# Fitting a nanobody to a DUF1902 protein

One glutamate stands out on this target: it projects from a helix and meets every CDR loop of the starting nanobody. The target is a DUF1902 domain-containing protein from Caldithrix sp. RBG_13_44_9. All structures and outcomes here are computed predictions, not laboratory measurements.

Target: MRTLDKIVFRGYAKKEEDIWVAICIDLNIAAQGNGVKEAMDTCSEMISEYIEFVCKQYPDQLGKYIPRPAPKEFIEEYNQMMKLIIGKEESKKIPSKLWSYESENLALCGA

Starting nanobody: QVQLVESGGGLVQPGRSLRLSCAASGYTFSFGFMAWYRQAPGKQRELVASIFTNGLTSYADSVKGRFTISRDNGKNTVYLQMNSLKPEDTAVYYCNVRYKDYWGQGTQVTVSS

The predicted pose of the binder on its target:
Amino acid sequence: MRTLDKIVFRGYAKKEEDIWVAICIDLNIAAQGNGVKEAMDTCSEMISEYIEFVCKQYPDQLGKYIPRPAPKEFIEEYNQMMKLIIGKEESKKIPSKLWSYESENLALCGA
Amino acid sequence: QVQLVESGGGLVQPGRSLRLSCAASGYTFSFGFMAWYRQAPGKQRELVASIFTNGLTSYADSVKGRFTISRDNGKNTVYLQMNSLKPEDTAVYYCNVRYKDYWGQGTQVTVSS
């Protein structure tokens, strides 16, 4: 039976030269791809693997590894993008997209 | 375009150490989830060690406590420090970007008297 207890990990994606980078600021996990979707999908797979590993390997220390925040510059960049979206300002200087990962089953860590 | 080049392999006696390096180009290493695999003759390639982008590491049971994976993002390089080498560690060692089909050419490690 599914629950409504979801955990949300925040992130963003941006284009750097000829590649896309997706960064999860709450776990400091990042991936690159040839497009925004590939970068975000790869990052999501990495997040899923990270959560499963931490839950299995460190069940008594979850707070040490989740969250595991990114360095300040990535958090500040996320916040700047959020401000542009909320203020409806032009954001075409660097192609970018806000993004999040939602865990649908927190009970996997709670076993 | 993406290239991974392993180095540091060789012939060593049991109980000795080696440090493998994997230099990456065409891929921004700070965003990579990196792993070392190995393949002995007649066997399937097996995962040896991984390092998440956030620095958390994981190891196969057969190498835990003897091998250490690390990275230097400034040099686009991942390392595998292999201590207390055993004959059963003999294999070609490959680095890989996890969830991508980017592989190096491998470096041979031979542990024998």
């Amino acid at each position: 039976m599914r629950t409504l207890d979801k955990i949300v990990f925040r992130g963003y994606a941006k284009k750097e030269e000829d590649i896309w980078v997706a960064i999860c600021i709450d776990l400091n996990i990042a991936a690159q791809g040839n497009g925004v979707k590939e970068a975000m999908d790869t990052c999501s797979e990495m997040i899923s693997e990270y959560i499963e590993f931490v839950c299995k390997q460190y069940p008594d220390q979850l707070g040490k590894y989740i969250p595991r925040p990114a360095p300040k510059e990535f958090i500040e960049e996320y916040n700047q993008m959020m401000k542009l979206i909320i203020g409806k300002e032009e954001s075409k200087k660097i192609p970018s997209k806000l993004w999040s990962y939602e865990s649908e089953n927190l009970a996997l860590c709670g076993a | 375009q993406v290239q991974l080049v392993e180095s540091g392999g060789g012939l060593v006696q049991p109980g000795r150490s080696l440090r493998l390096s994997c230099a990456a180009s065409g891929y921004t290493f700070s965003f990579g989830f990196m792993a070392w695999y190995r393949q002995a003759p007649g066997k399937q390639r097996e995962l040896v060690a991984s390092i998440f982008t956030n620095g958390l590491t994981s190891y196969a049971d057969s190498v835990k406590g003897r091998f250490t994976i690390s990275r230097d993002n400034g040099k686009n390089t991942v390392y595998l420090q292999m201590n207390s080498l055993k004959p059963e560690d003999t294999a070609v060692y490959y680095c890989n970007v996890r969830y991508k089909d980017y592989w190096g050419q491998g470096t041979q490690v031979t542990v024998s008297s």

Numbering is sequential along each chain, without an antibody scheme. Each candidate makes replacements in the parent, the best design so far.

## Candidate 1: F33L+F52M

Problem: The binder's Phe33 (CDR1) rests on target Met46 and Glu49, and its Phe52 (CDR2) on target Glu49, Tyr50 and Phe53. Is F33L+F52M predicted to bind more tightly or loosely than the parent?

Solution: Much more loosely, with no reliable pose. Losing both rings probably leaves this helix poorly covered.

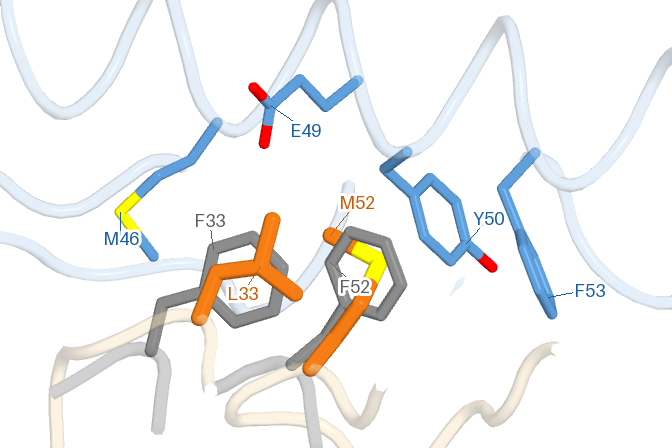
F33L+F52M beside target Met46, Glu49, Tyr50 and Phe53, with old side chains gray, new ones orange and target residues blue. Each close-up shows one of several predicted models, with close polar atoms joined by dashes; the text counts only contacts that most of the models share.

## Candidate 2: R98N+Y99G

Problem: In the binder's CDR3, Arg98 forms a salt bridge with target Glu49, while Tyr99 hydrogen-bonds to it and lies along target Glu45 and Met46. How would predicted binding shift with R98N+Y99G?

Solution: It would weaken sharply, leaving placement uncertain. Asparagine lacks the charge and glycine the ring, so Glu49 probably loses both partners.

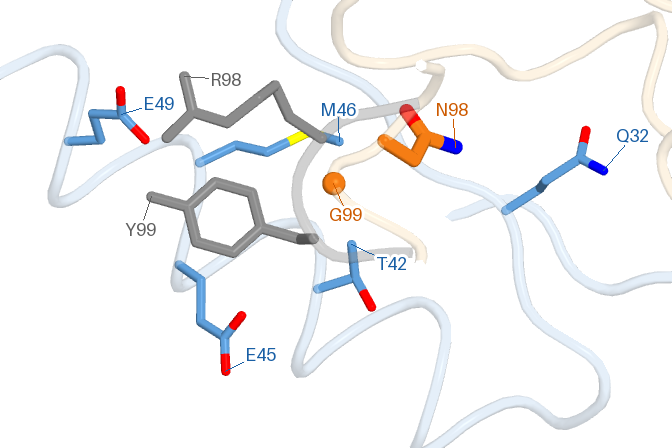
R98N+Y99G, overlaid on the parent's pose, near target Glu45, Met46 and Glu49.

## Candidate 3: F31D+N54M

Problem: Binder Phe31 (CDR1) covers target Val21 and Ala30. Binder Asn54 (CDR2) hydrogen-bonds with the target backbone at Leu27 and Asn28, and also contacts Tyr50 and Arg68. Does F31D+N54M diminish predicted binding?

Solution: Yes, greatly, and no dependable complex emerges. Charge on a nonpolar patch and loss of the amide are both plausible causes.

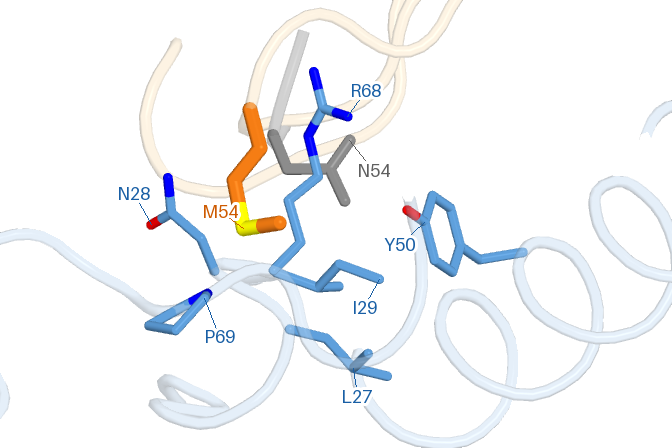
N54M, overlaid on the parent's pose, near target Leu27, Asn28, Tyr50 and Arg68.

## Candidate 4: F31L+T53S

Problem: Near binder Phe31 and its Val21–Ala30 patch, binder Thr53 (CDR2) hydrogen-bonds to the target backbone at Asn28 and Ala30. Is F31L+T53S a predicted gain-of-binding variant?

Solution: No, it loses heavily and cannot be placed with confidence. Both replacements are smaller, perhaps leaving gaps against the target's strands.

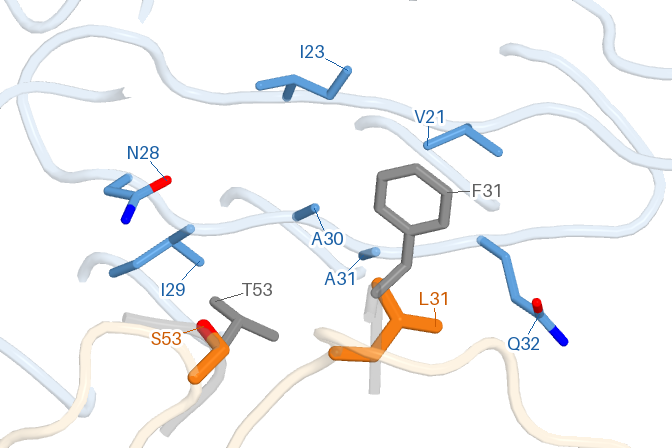
F31L+T53S beside target Val21, Asn28 and Ala30.

## Candidate 5: F31Y+K100R

Problem: Binder Phe31 touches target Val21 and Ala30. Binder Lys100 (CDR3) pairs with target Glu38 and hydrogen-bonds to the Gln32 backbone. Is predicted binding lower or higher after F31Y+K100R?

Solution: Higher, so this becomes the parent. Tyr31 keeps the old contacts, hydrogen-bonds to target Glu16 and reaches Ile23 and Phe74. Arg100 retains the salt bridge and leans on Gln32. Preserving ring and charge while extending their reach may explain the gain, though neither replacement is isolated.

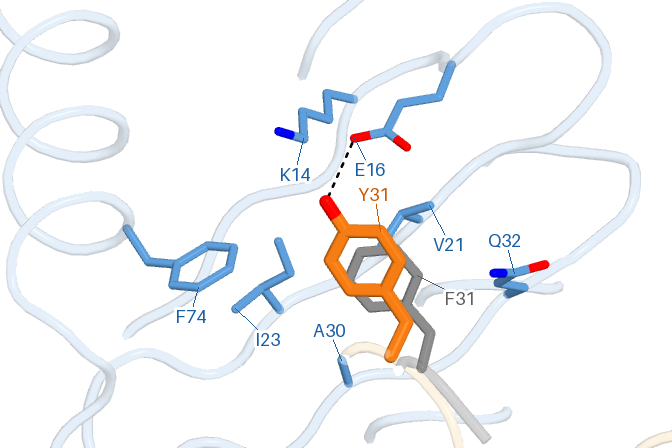
F31Y beside target Glu16, Val21, Ile23, Ala30 and Phe74.

## Candidate 6: Y31K+Y99K

Problem: Binder Tyr31 spans the target patch from Glu16 to Ala30, and binder Tyr99 lines the helix from Thr42 to Glu49. Is Y31K+Y99K predicted to be a poorer binder than the parent?

Solution: Yes, far poorer, without a trustworthy pose. Despite nearby glutamates, lysines apparently cannot replace both broad rings.

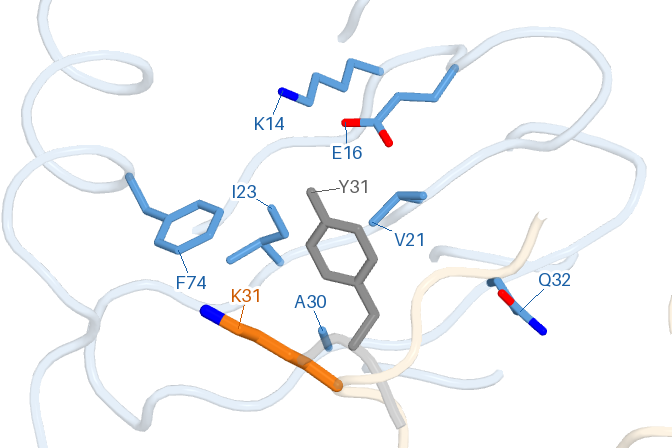
Y31K beside target Glu16, Val21, Ile23 and Ala30.

## Candidate 7: Y27R+T28R

Problem: In the binder's CDR1, Tyr27 rests on target Gln32, which Thr28 only grazes. Is Y27R+T28R a tighter or looser binder in the prediction?

Solution: Much looser, and the pose moves. Arg27 finds no stable partner and Arg28 merely brushes target Thr42. Binder Tyr31 leaves Ala30 and Phe33 leaves Met46, suggesting that the arginines unseat the loop.

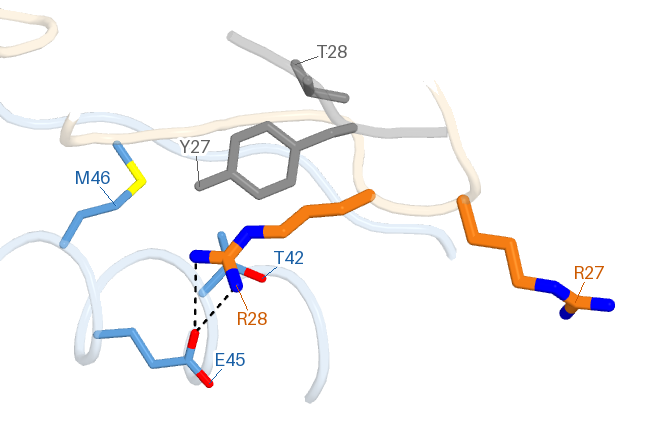
Y27R+T28R near target Thr42, Glu45 and Met46, with the parent overlaid on the new pose.

## Candidate 8: L56R+T57R

Problem: In the binder's CDR2, Leu56 nestles among target Tyr50, Phe53 and Tyr65, while Thr57 skims Phe53. How would predicted binding respond to L56R+T57R?

Solution: It would fall steeply, with no credible pose. This aromatic cluster probably accommodates charge poorly, especially near target Arg68.

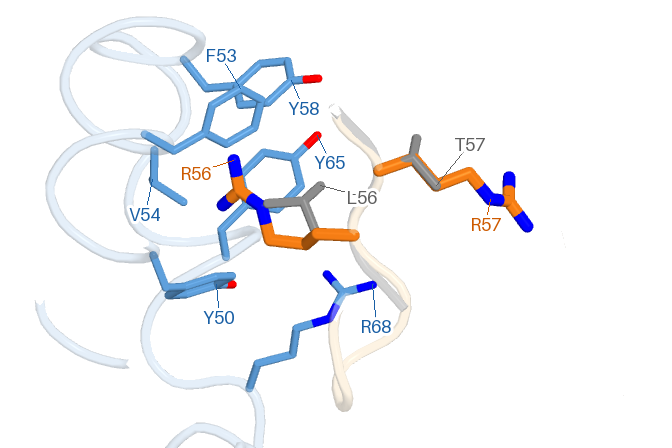
L56R+T57R, overlaid on the parent's pose, near target Tyr50, Phe53, Tyr65 and Arg68.

## Candidate 9: Y31W+F52M

Problem: Binder Tyr31 hydrogen-bonds to target Glu16 and covers Val21; binder Phe52 sits against target Glu49, Tyr50 and Phe53. Is predicted binding diminished in Y31W+F52M?

Solution: Yes, severely, and the placement is unresolved. F52M now appears in two large losses, hinting that its ring matters, although tryptophan could also be too bulky.

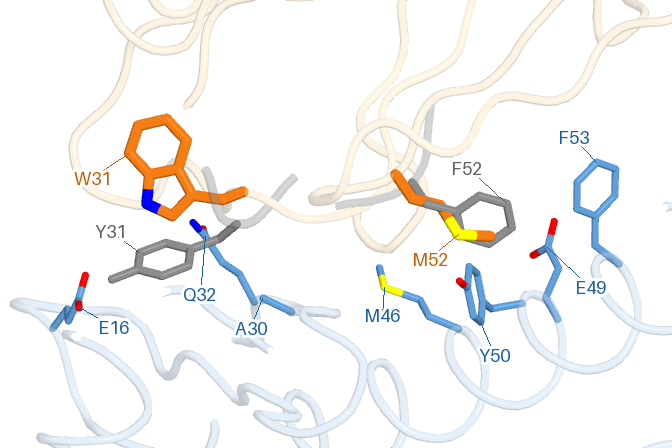
Y31W+F52M, overlaid on the parent's pose, near target Glu16, Ala30, Glu49 and Phe53.

## Candidate 10: F33L+L56F

Problem: Binder Phe33 touches target Met46 and Glu49, and binder Leu56 touches target Tyr50, Phe53 and Tyr65. Should F33L+L56F count as a predicted gain?

Solution: No, it is about neutral, and the parent stays. Leu33 keeps only Met46, while Phe56 adds target Val54 and Tyr58, so the effects may cancel. Tolerance of Leu33 casts further suspicion on F52M in candidate 1.

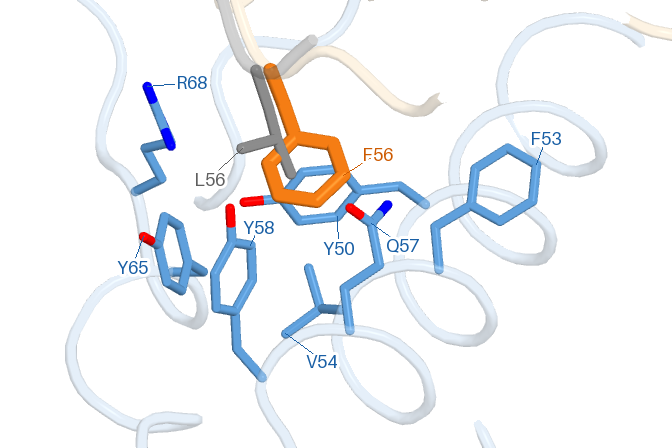
L56F among target Tyr50, Phe53, Val54, Tyr58 and Tyr65.

## Candidate 11: F52N+L56Y

Problem: Binder Phe52 and Leu56 both press on target Tyr50 and Phe53. Does F52N+L56Y lower or raise predicted binding?

Solution: It lowers it greatly, and no convincing pose remains. Since position 56 has accepted a ring, the small, polar Asn52 is the likelier cause, though the new hydroxyl may contribute.

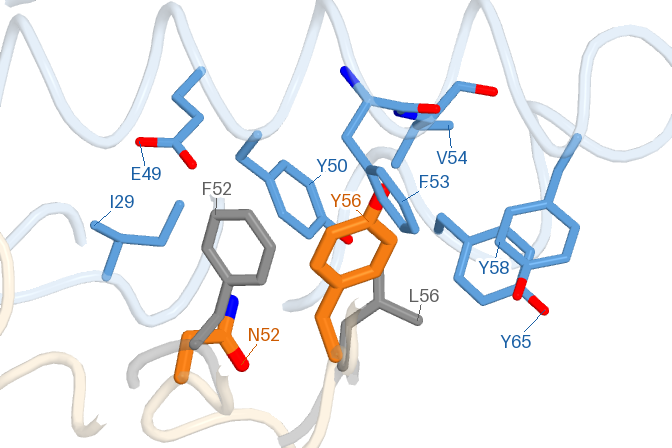
F52N+L56Y, overlaid on the parent's pose, near target Tyr50, Phe53 and Tyr65.

## Candidate 12: F33L+S58N

Problem: Binder Phe33 lies on target Met46 and Glu49, and binder Ser58 (CDR2) on target Phe53. Is F33L+S58N expected to bind more poorly than the parent?

Solution: No, it is predicted to bind better and becomes the parent. Leu33 touches Met46 and Asn58 touches Phe53. Binder Thr28 and Tyr31 gain hydrogen bonds to target Gln32 through their backbones, so CDR1 may settle better against that strand. The Thr28 bond also appeared in candidate 10, however, so it cannot be the whole explanation.

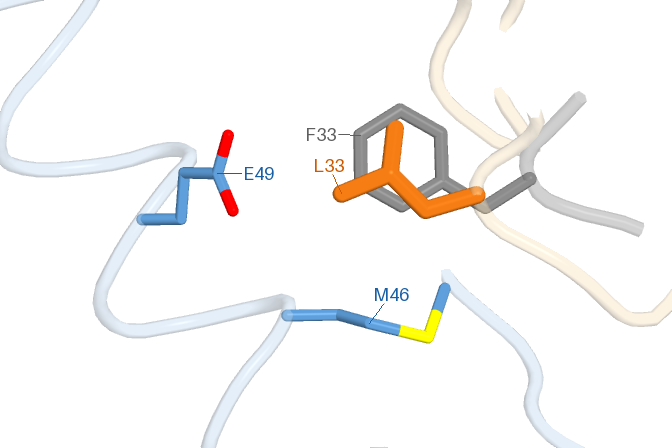
F33L beside target Met46 and Glu49.

## Candidate 13: T53F+R100H

Problem: Binder Thr53 touches target Ile29 and hydrogen-bonds to the Ala30 backbone; binder Arg100 forms a salt bridge with target Glu38. Is T53F+R100H predicted to be tighter or looser?

Solution: Looser. Phe53 of the binder contacts target Asn28 and Ala30 but lacks the hydrogen bond. His100 hydrogen-bonds to Glu38 without a salt bridge. Either polar loss could be responsible.

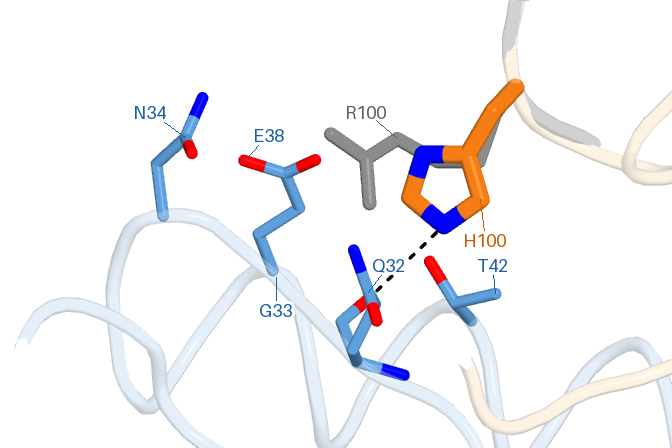
R100H beside target Gln32, Glu38 and Thr42.

## Candidate 14: F29L+M34V

Problem: Neither Phe29 nor Met34, in the binder's CDR1, makes lasting contact with the target. How would predicted binding shift with F29L+M34V?

Solution: It would strengthen, making this the parent. Neither new residue engages the target, so the effect is presumably indirect, through loop shape. Binder Tyr27 gains a hydrogen bond to the target's Gln32 backbone and Leu33 reaches Glu49, while Tyr31 loses its bond to Glu16.

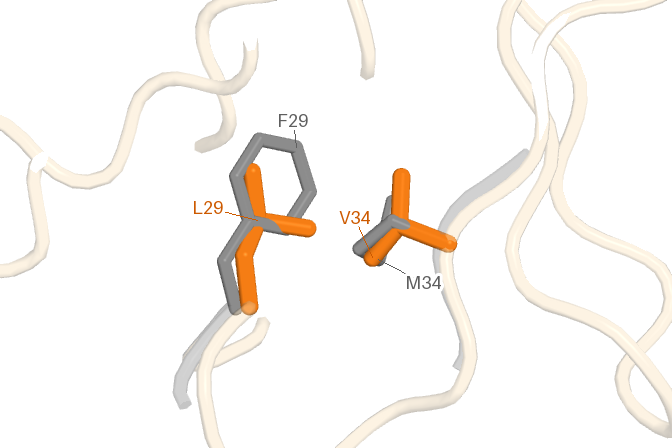
F29L+M34V, with no target residue close enough to draw.

## Candidate 15: Y31L+G32V

Problem: Binder Tyr31 covers target Val21, Ala30 and Ala31 and pairs backbones with Gln32. Binder Gly32 (CDR1) grazes target Ala30 and Met46. Does Y31L+G32V diminish predicted binding?

Solution: Yes, greatly. Leu31 loses Ala30 and the backbone pairing, Val32 adds no contact, and binder Gly26 and Tyr27 lose their bonds to Gln32. Removing the ring or stiffening the glycine position may displace CDR1.

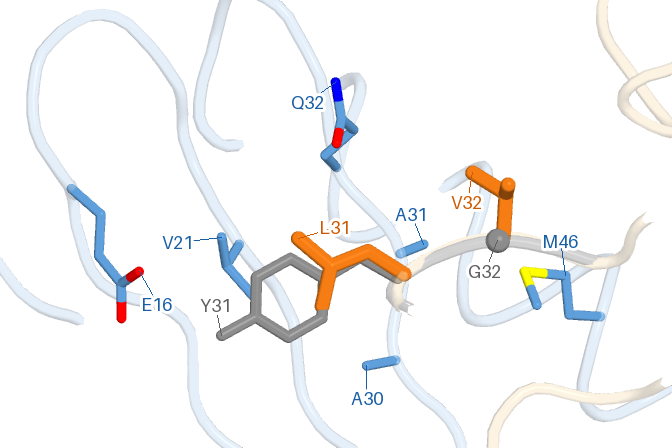
Y31L+G32V beside target Val21, Ala30, Gln32 and Met46.

## Candidate 16: L56F+Y99G

Problem: Binder Leu56 sits in the target's aromatic cluster, and binder Tyr99 lies on target Glu45, Met46 and Glu49. Is L56F+Y99G a predicted gain-of-binding variant?

Solution: No, it loses substantially. Phe56 again reaches target Val54 and Tyr58, but Gly99 only brushes Thr42. Since Phe56 was tolerated in candidate 10, losing Tyr99 is the likelier cause.

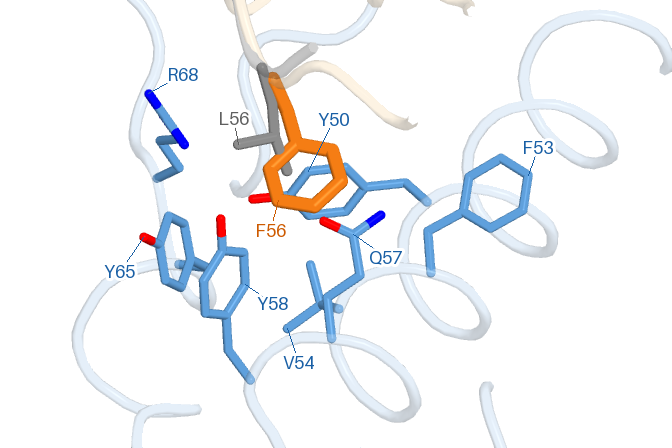
L56F among target Tyr50, Phe53, Val54, Tyr58 and Tyr65.

## Candidate 17: N54V+Y99W

Problem: Binder Asn54 hydrogen-bonds with target Leu27, Asn28, Tyr50 and Arg68, and binder Tyr99 with target Glu49. Is predicted binding lower or higher after N54V+Y99W?

Solution: Far lower, with no secure pose. Valine has no side-chain hydrogen bonds to offer and tryptophan lacks the hydroxyl, so either could be the cause.

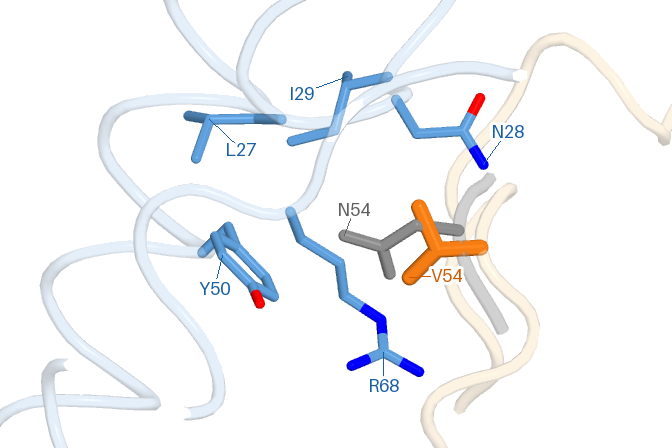
N54V beside target Leu27, Asn28, Tyr50 and Arg68.

## The resulting design

Candidate 14 is the best overall, carrying F29L+F31Y+F33L+M34V+S58N+K100R. Its interface is confidently modelled, and its predicted binding is far better than the start's.

Final nanobody: QVQLVESGGGLVQPGRSLRLSCAASGYTLSYGLVAWYRQAPGKQRELVASIFTNGLTNYADSVKGRFTISRDNGKNTVYLQMNSLKPEDTAVYYCNVRYRDYWGQGTQVTVSS

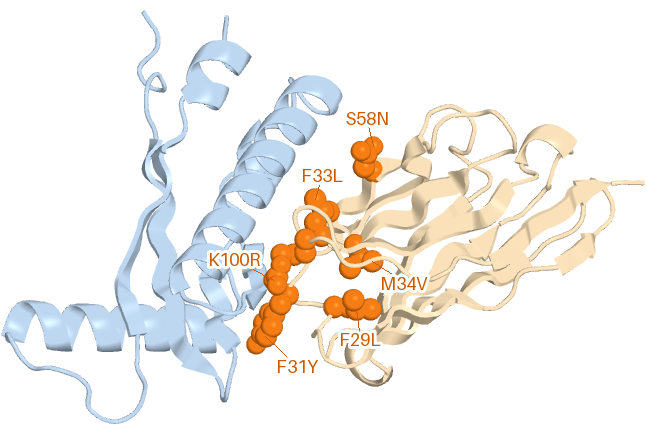
The final complex, with the target pale blue, the binder pale orange and side chains changed from the start as orange spheres.

## What this target wants

Along the target's strands, the predictions favor tyrosine at binder position 31 over Val21 and Ala30, with CDR1 hydrogen-bonded to Gln32. They favor binder Thr53 and Asn54 as polar partners for the target backbone from Leu27 to Ala30.

Along the helix, they favor binder Phe52 against Glu49 and Tyr50, leucine at 33 against Met46, and leucine at 56 in the aromatic cluster, where phenylalanine also appears tolerable. Target Glu49 is met by binder Arg98 and Tyr99, and target Glu38 by a positive side chain at 100. Smaller residues at binder positions 29 and 34 seem to help indirectly.

The predictions disfavor removing the rings at binder positions 31, 52 or 99, making 53 or 54 nonpolar, and placing arginines at 27–28 or 56–57. Because replacements always came in pairs, these single-position preferences remain inferences.